Mutating a minibinder against Non-homologous end-joining factor 1

The target is Non-homologous end-joining factor 1: MVLLFFAELNSRFKKYFIAFLTYNTTTKMWKTFTSDDHIYMLKVVDSDNNFEIYLSDLMTMWKCILSQEALVQKFQECNPAIEQTPEEYIQHAKNLLNEVENAEVGVICDEGPCSVRFYIKTHLATNFKFKLKLELDFAQAEEESFTEKMTVPLIQTIILLEKQQEMMRNLLLKKDRELEEYKLEKGEISRSDLITEKFNPESLIASSKTLMLNVFQNRAEDIKRKYGAIEEKVEEVEVESWNSVKRRRKIYNKETANRTKDVEIKYNGGTNIKQEN

The starting minibinder is: MKFQASAKSGDERIILTVEQDGEDRDRVRILIKKDGSSPVEFIRFTISLRIVQSILSRRGIPSEGTPTVKVPMTEEELIDLLDELLEAAEEESE

In silico complex, binder last:
Amino acid sequence: MVLLFFAELNSRFKKYFIAFLTYNTTTKMWKTFTSDDHIYMLKVVDSDNNFEIYLSDLMTMWKCILSQEALVQKFQECNPAIEQTPEEYIQHAKNLLNEVENAEVGVICDEGPCSVRFYIKTHLATNFKFKLKLELDFAQAEEESFTEKMTVPLIQTIILLEKQQEMMRNLLLKKDRELEEYKLEKGEISRSDLITEKFNPESLIASSKTLMLNVFQNRAEDIKRKYGAIEEKVEEVEVESWNSVKRRRKIYNKETANRTKDVEIKYNGGTNIKQEN
Amino acid sequence: MKFQASAKSGDERIILTVEQDGEDRDRVRILIKKDGSSPVEFIRFTISLRIVQSILSRRGIPSEGTPTVKVPMTEEELIDLLDELLEAAEEESE
Repeated sequence: MVLLFFAELNSRFKKYFIAFLTYNTTTKMWKTFTSDDHIYMLKVVDSDNNFEIYLSDLMTMWKCILSQEALVQKFQECNPAIEQTPEEYIQHAKNLLNEVENAEVGVICDEGPCSVRFYIKTHLATNFKFKLKLELDFAQAEEESFTEKMTVPLIQTIILLEKQQEMMRNLLLKKDRELEEYKLEKGEISRSDLITEKFNPESLIASSKTLMLNVFQNRAEDIKRKYGAIEEKVEEVEVESWNSVKRRRKIYNKETANRTKDVEIKYNGGTNIKQEN
Repeated sequence: MKFQASAKSGDERIILTVEQDGEDRDRVRILIKKDGSSPVEFIRFTISLRIVQSILSRRGIPSEGTPTVKVPMTEEELIDLLDELLEAAEEESE
């Protein structure tokens, strides 16, 4: 039972993962790092003429907006011995900012909460001792930036997760019903280690229907109405794509289930299942 | 002075090119390239000829000669040389 469920679900997830990875390859993600035991998040938004860089500790948001020329000048100031074309400087700066999780990074808040200095150092290449450096000065972002860049996306993610949990609950109930029908027609399998318990939707500590209620109480429906109708991209962790096709199907004999105790479980590949919305 | 060193690094090759500056004969231009299956990465800098000659001499690398000297190196030897050259260039630029 569990293996049949996972094979079916795995086939659906593979189709979703392929479409999902294709969909999210263009989405910029927040990257996290730690400085002085504080967790920070960094996001880089690249446009034709400007780099918008956002920094947050989940309480405050800062931003740094630089033209390409300003970014080049900042990089040159941090690495005065290095001579590059402007295009090469920009590529190095982009690579540096993408390596925040593996680099020497930090935030310096010496002059109060309105501005911070971000620094990053990383090796020029694997095994090199020499480090490329970049220091950027961030100013506190506008009042709405935290709401727009952090709070609203989190709310939308919770609403999406509620919907996904409800779909999974309903699918589990349907699969249990389907298994019961097979059991009535074909008999029980003899391998007790494959038998699963009937899904009890009340066994979830927090049901999908209560996630928004637990946080927002009497405002949950208003918030879901305001933000839940928006079909916008949700930031998610990027996952490398792969191409794998497996089919597992178990077909029991339609004739009377044999009363013998020696029934071999034949489990062959997963079933490919398209998404149902 | 004209000198080239290279080393293999997995499927890539690191190439160091050292060439006396045509405009300032007391300075040397240094180029670091990576060739391979990835996009080519490179770094350029300049440094005093005297400093480069001192570094190469200490390592037993010939720095004088009419034809371009090509020296195969291990990856570790080349990286160590590049790190020393970059560090010296950084000190000189201060």

All structures and binding effects described here come from computation rather than measurement.

The first mutant changes the binder's aspartate 83 to valine and serine 93 to valine. On this prediction, binding would be weaker than in the starting design, which remains the baseline. Both positions lie on helix 2. Asp83 rests against target Phe128 and Lys129 and hydrogen-bonds to the backbone of Lys129 and Phe130, while Ser93 touches target Pro80 and Ala81. The mutant cannot be placed reliably on the target. A valine side chain makes no hydrogen bonds, which may contribute to the loss.

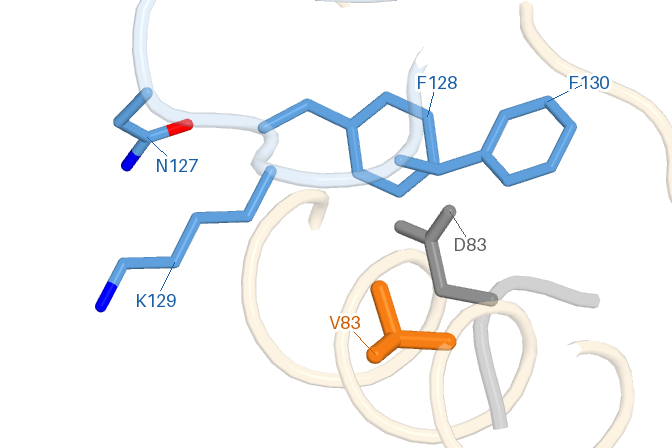
Aspartate 83 to valine, with the old side chain in gray, the new one in orange, and target Asn127, Phe128, Lys129 and Phe130 in blue. In every panel, a dashed line is a polar contact in that particular model; a bond that most other predictions lack is treated as absent in the text.

With isoleucine 43 changed to glutamate and phenylalanine 45 to tyrosine, the binder is predicted to underperform the baseline by a wide margin. On binder strand 4, Ile43 nestles against target Ile82, His92 and Leu124, while Phe45 only grazes target Ala81 and Glu83. No dependable complex emerges for the mutant. Putting a charge into the largely nonpolar surroundings of position 43 is plausibly costly, though the tyrosine may also matter.

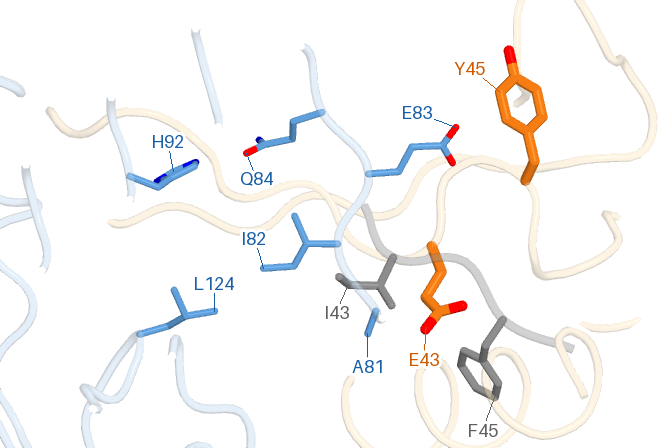
Isoleucine 43 to glutamate and phenylalanine 45 to tyrosine, with target Ala81, Ile82, Glu83, His92 and Leu124.

After phenylalanine 45 goes to arginine and alanine 89 to leucine, the binder is expected to bind far more loosely. Its position on the target becomes uncertain. The old contacts do not explain this, since Phe45 is peripheral and Ala89, on helix 2, merely brushes target Ala81. Either residue might instead support the binder's own fold.

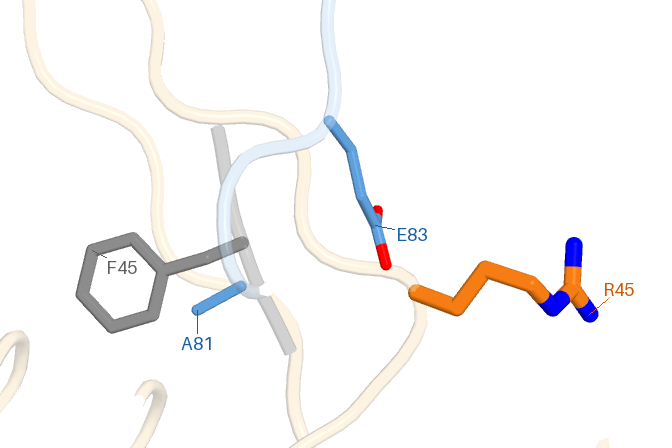
Phenylalanine 45 to arginine, with the mutant laid onto the earlier design's pose beside target Ala81 and Glu83.

If phenylalanine 42 goes to asparagine and aspartate 83 to tyrosine, the baseline is predicted to remain the better binder. Phe42, on strand 4, leans on target Glu88 and has a backbone hydrogen bond with target Gln84. The mutant gives no trustworthy arrangement to compare. Like valine, tyrosine removes the carboxylate at binder position 83, a group well suited to accepting hydrogen bonds from the target's backbone.

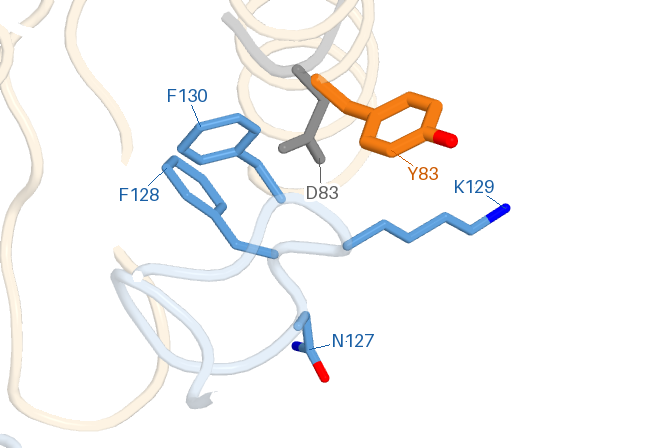
Aspartate 83 to tyrosine, with target Asn127, Phe128, Lys129 and Phe130.

On this prediction, changing phenylalanine 42 to glutamine and leucine 82 to glutamine would make binding about the same, so the baseline stands. Binder Gln42 keeps the backbone hydrogen bond with target Gln84 but leaves Glu88, and Gln82 on helix 2 meets target Phe128 as leucine does. Binder Ile32 and Val40 gain contacts, while Ile43 loses touch with target Ile82 and His92. Both mutated positions appear to tolerate a polar side chain, which hints that tyrosine 83 is the larger problem in the previous mutant.

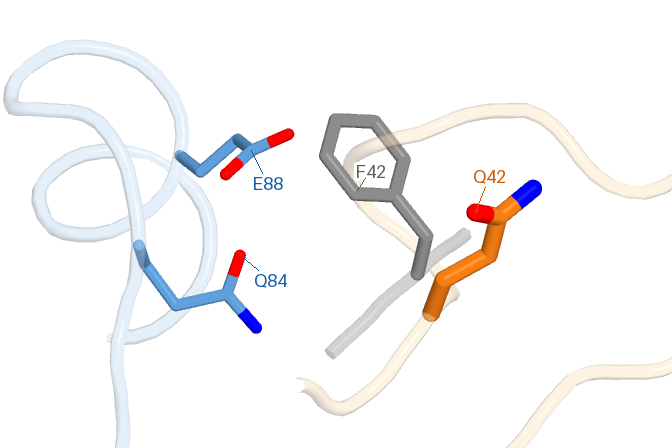
Phenylalanine 42 to glutamine, with target Gln84 and Glu88.

With arginine 44 changed to asparagine and aspartate 83 to tyrosine, the modelled binder falls far short of the baseline. Arg44, on strand 4, lies against target Glu83, pairs with it backbone to backbone, and forms a salt bridge with target Glu88. The mutant has no convincing binding mode. Asparagine cannot keep that salt bridge, but its effect cannot be separated from losing binder Asp83.

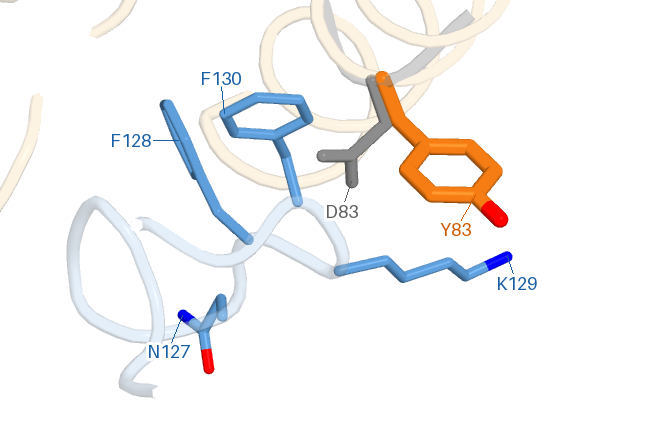
Aspartate 83 to tyrosine, with the mutant laid onto the earlier design's pose beside target Asn127 through Phe130.

After lysine 34 goes to alanine and glutamate 41 to arginine, the binder is predicted to bind tighter, and this mutant becomes the baseline. On strand 4, Glu41 has no lasting contact, whereas Arg41 forms a salt bridge with target Glu99, lies along target Leu124 and hydrogen-bonds to its backbone. On strand 3, position 34 only trades a faint contact with target Ala125 for one with Leu124. Binder Ile32 gains target Leu124, Ile43 exchanges target His92 for Phe130, and Asp83 loses its contacts with target Phe128 and Phe130. Arginine's long chain and positive tip suit a leucine near an acid, making it the likelier contributor, although neither mutation is tested alone.

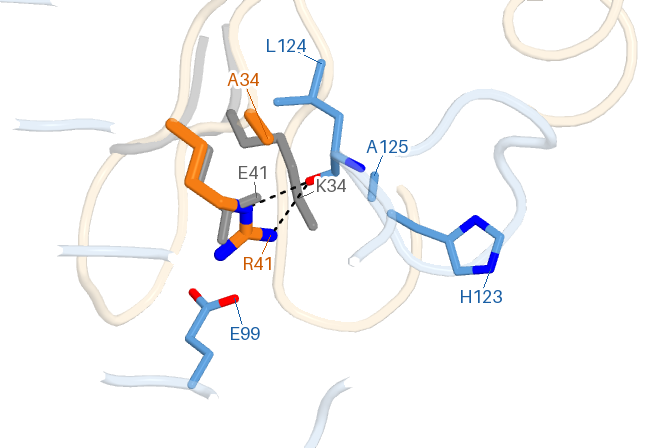
Glutamate 41 to arginine and lysine 34 to alanine, with the old binder laid onto the new pose beside target Glu99, His123, Leu124 and Ala125.

If arginine 41 goes to phenylalanine and phenylalanine 45 to valine, the baseline is predicted to be much the better binder. The mutant's placement is unreliable, but phenylalanine can supply neither the salt bridge to target Glu99 nor a side-chain hydrogen bond. Tyrosine, arginine and valine at binder position 45 all accompany large losses, so Phe45 may matter more than its light contacts suggest.

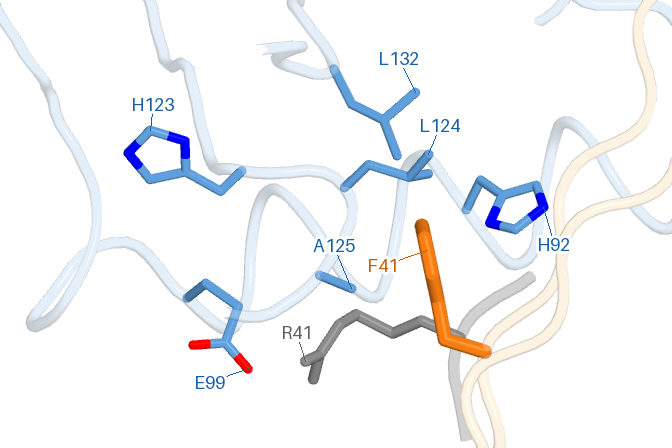
Arginine 41 to phenylalanine, with target His92, Glu99, Leu124 and Leu132.

On this prediction, changing leucine 86 to isoleucine and glutamate 90 to glutamine would make little difference to binding, and the pair is not kept. Both helix 2 positions touch target Phe130 before and after, and binder Asp83 regains its hydrogen bond to that residue's backbone. Similarly sized side chains seem to cover the aromatic ring about equally well.

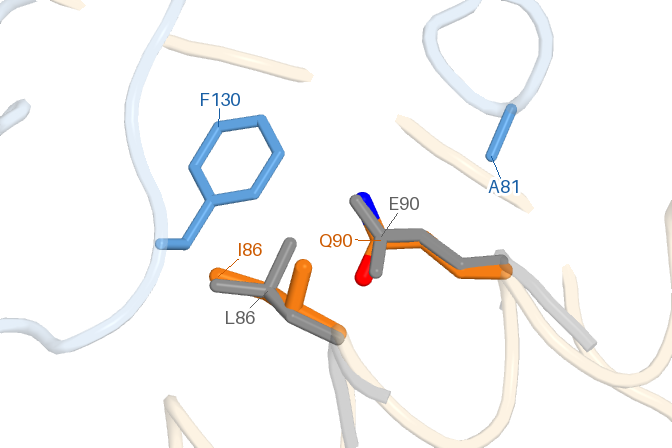
Glutamate 90 to glutamine and leucine 86 to isoleucine, with target Ala81 and Phe130.

The next mutant changes isoleucine 14 to phenylalanine, proline 39 to tyrosine, arginine 41 to isoleucine and arginine 44 to threonine. It is predicted to underperform the baseline and is set aside. The binder shifts on the target. Ile41 meets target Ile82, His92 and Leu132 instead of Glu99 and Leu124, while Thr44 pairs with the backbone of target Ala81 instead of Glu83 and lacks the salt bridge to Glu88. Phe14, on strand 2, retains contact with target Ala125 and Phe128, and loop position 39 stays marginal. The new contacts, including a salt bridge from binder Arg29 to target Glu83, apparently do not make up for those lost along strand 4.

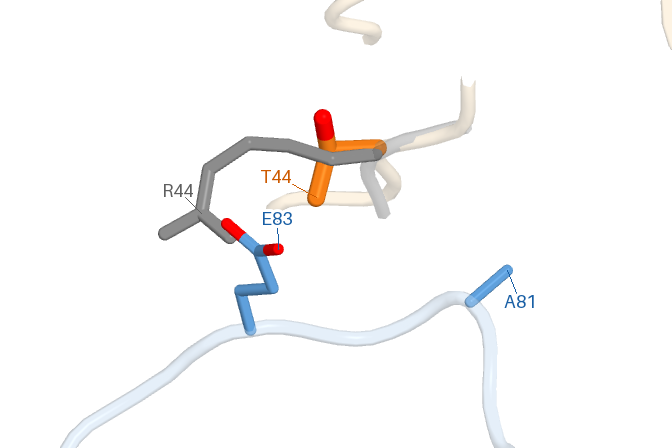
Arginine 44 to threonine, with the old binder laid onto the new pose beside target Ala81 and Glu83.

If arginine 44 goes to tyrosine and leucine 82 to isoleucine, the baseline is roughly matched in predicted binding, and it stays in place. Tyr44 gives up the salt bridge but preserves the backbone pairing with target Glu83 and rests against Glu83 and Gln84. Binder Ile82 still touches target Phe128, and Asp83 recovers its hydrogen bond to target Phe130. At position 44, the backbone pairing may therefore matter more than the charge.

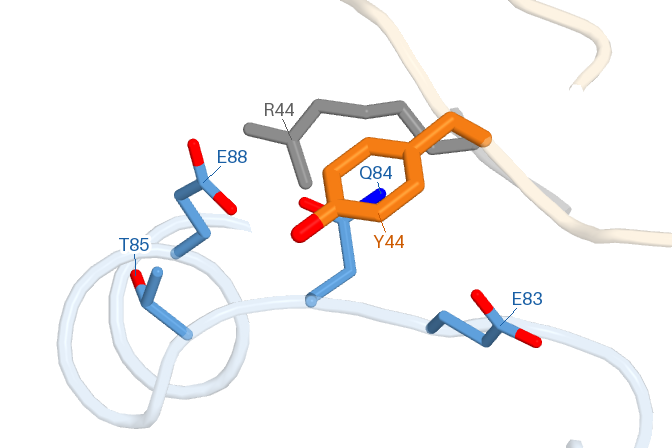
Arginine 44 to tyrosine, with target Glu83, Gln84, Thr85 and Glu88.

With threonine 17 changed to phenylalanine, aspartate 35 to leucine, aspartate 83 to glutamate and leucine 86 to isoleucine, the binder is predicted to outperform the baseline and replaces it. Where Asp83 reaches only target Lys129, the binder's longer Glu83 also touches Phe128 and hydrogen-bonds to the Phe130 backbone. Ile86 adds target Phe128 to its contact with Phe130. Elsewhere, binder Ser9 engages target Asn127, and Glu12 engages target Ala125 and Thr126. Positions 17 and 35, on strands 2 and 3, make no persistent target contact before or after. Keeping the acid while extending its reach is a plausible explanation, but the gain belongs to the whole set.

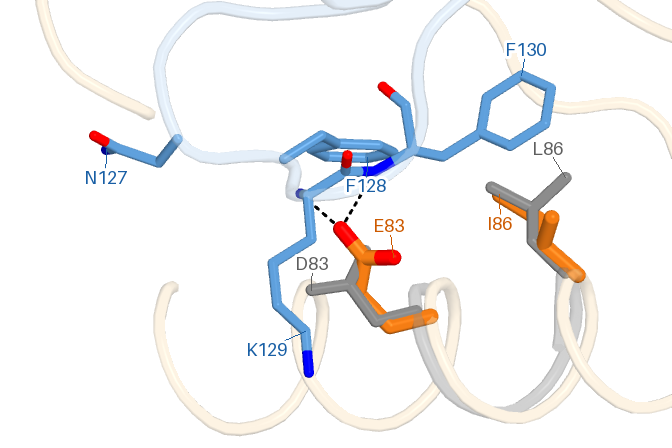
Aspartate 83 to glutamate and leucine 86 to isoleucine, with target Asn127 through Phe130.

After glutamine 4 goes to glutamate and isoleucine 14 to leucine, the binder is expected to bind tighter, and both mutations join the baseline. The contacts do not explain why. Position 4, on strand 1, has no stable partner on the target in either form, and Leu14 gives up isoleucine's contact with target Phe128 and only skims Ala125. Binder Arg41 and Glu83 lose hydrogen bonds to target Leu124 and Phe130 respectively, and binder Ile79 leaves target Phe128.

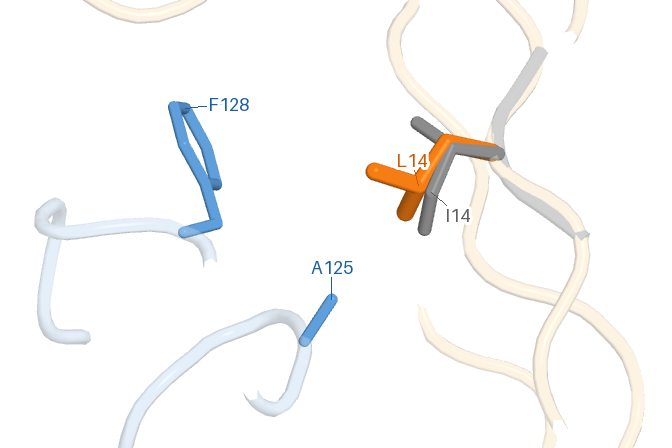
Isoleucine 14 to leucine, with target Ala125 and Phe128.

If lysine 33 goes to alanine and serine 37 to lysine, the baseline is predicted to be outperformed, so both are kept. Ser37, in a binder loop, has no lasting contact, but the longer Lys37 hydrogen-bonds to target Thr126. Position 33, on strand 3, has no steady contact either way. Binder Glu4 now forms a salt bridge with target Arg12, while binder Ile15 and Phe17 settle against target Phe13 and Leu9. The gain may come from the new hydrogen bond, from closer seating against this target helix, or from both.

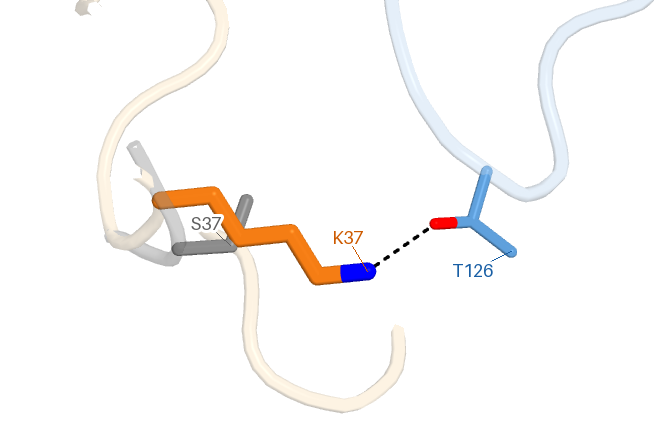
Serine 37 to lysine, with the old binder laid onto the new pose beside target Thr126.

This mutant is the best design overall, with a confidently modelled interface and far better predicted binding than the start. It carries Glu4, Leu14, Phe17, Ala33, Ala34, Leu35, Lys37, Arg41, Glu83 and Ile86.

Its sequence is: MKFEASAKSGDERLILFVEQDGEDRDRVRILIAALGKSPVRFIRFTISLRIVQSILSRRGIPSEGTPTVKVPMTEEELIDLLEELIEAAEEESE

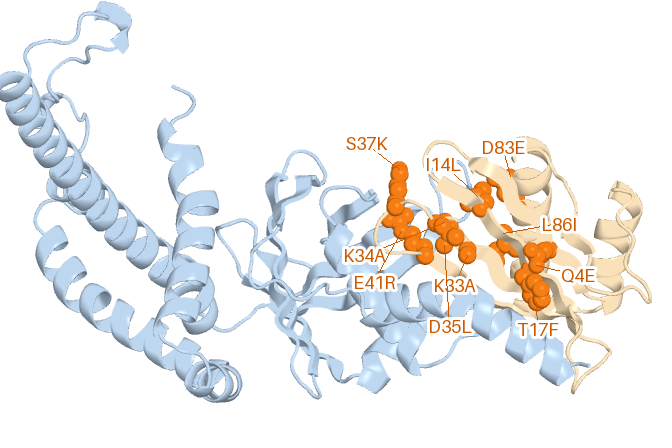
The whole final complex, with the target in pale blue, the binder in pale orange, and side chains that differ from the start as orange spheres.

The predictions favor a binder that grips the target's Pro80 to Thr85 and Leu124 to Phe130 loops with strand 4 and helix 2. On the strand, they favor arginine at 41 to reach target Glu99, a hydrophobic side chain at 43, and backbone pairing between position 44 and target Glu83. On the helix, they favor an acid at 83, glutamate in the best design, and an aliphatic side chain at 86 against target Phe128 and Phe130. Binder positions 42 and 82 appear more forgiving.

Around this core, the favored design offers an acid at 4 to target Arg12, a hydrogen-bond donor at 37 to target Thr126, and hydrophobic side chains at 15, 17, 31 and 35 to the target helix bearing Leu9, Phe13 and Tyr16. The predictions argue against a charge at binder position 43, hydrophobic replacements for Arg41, valine or tyrosine at 83, and replacing Phe45, although each warning comes from mutations made in combination.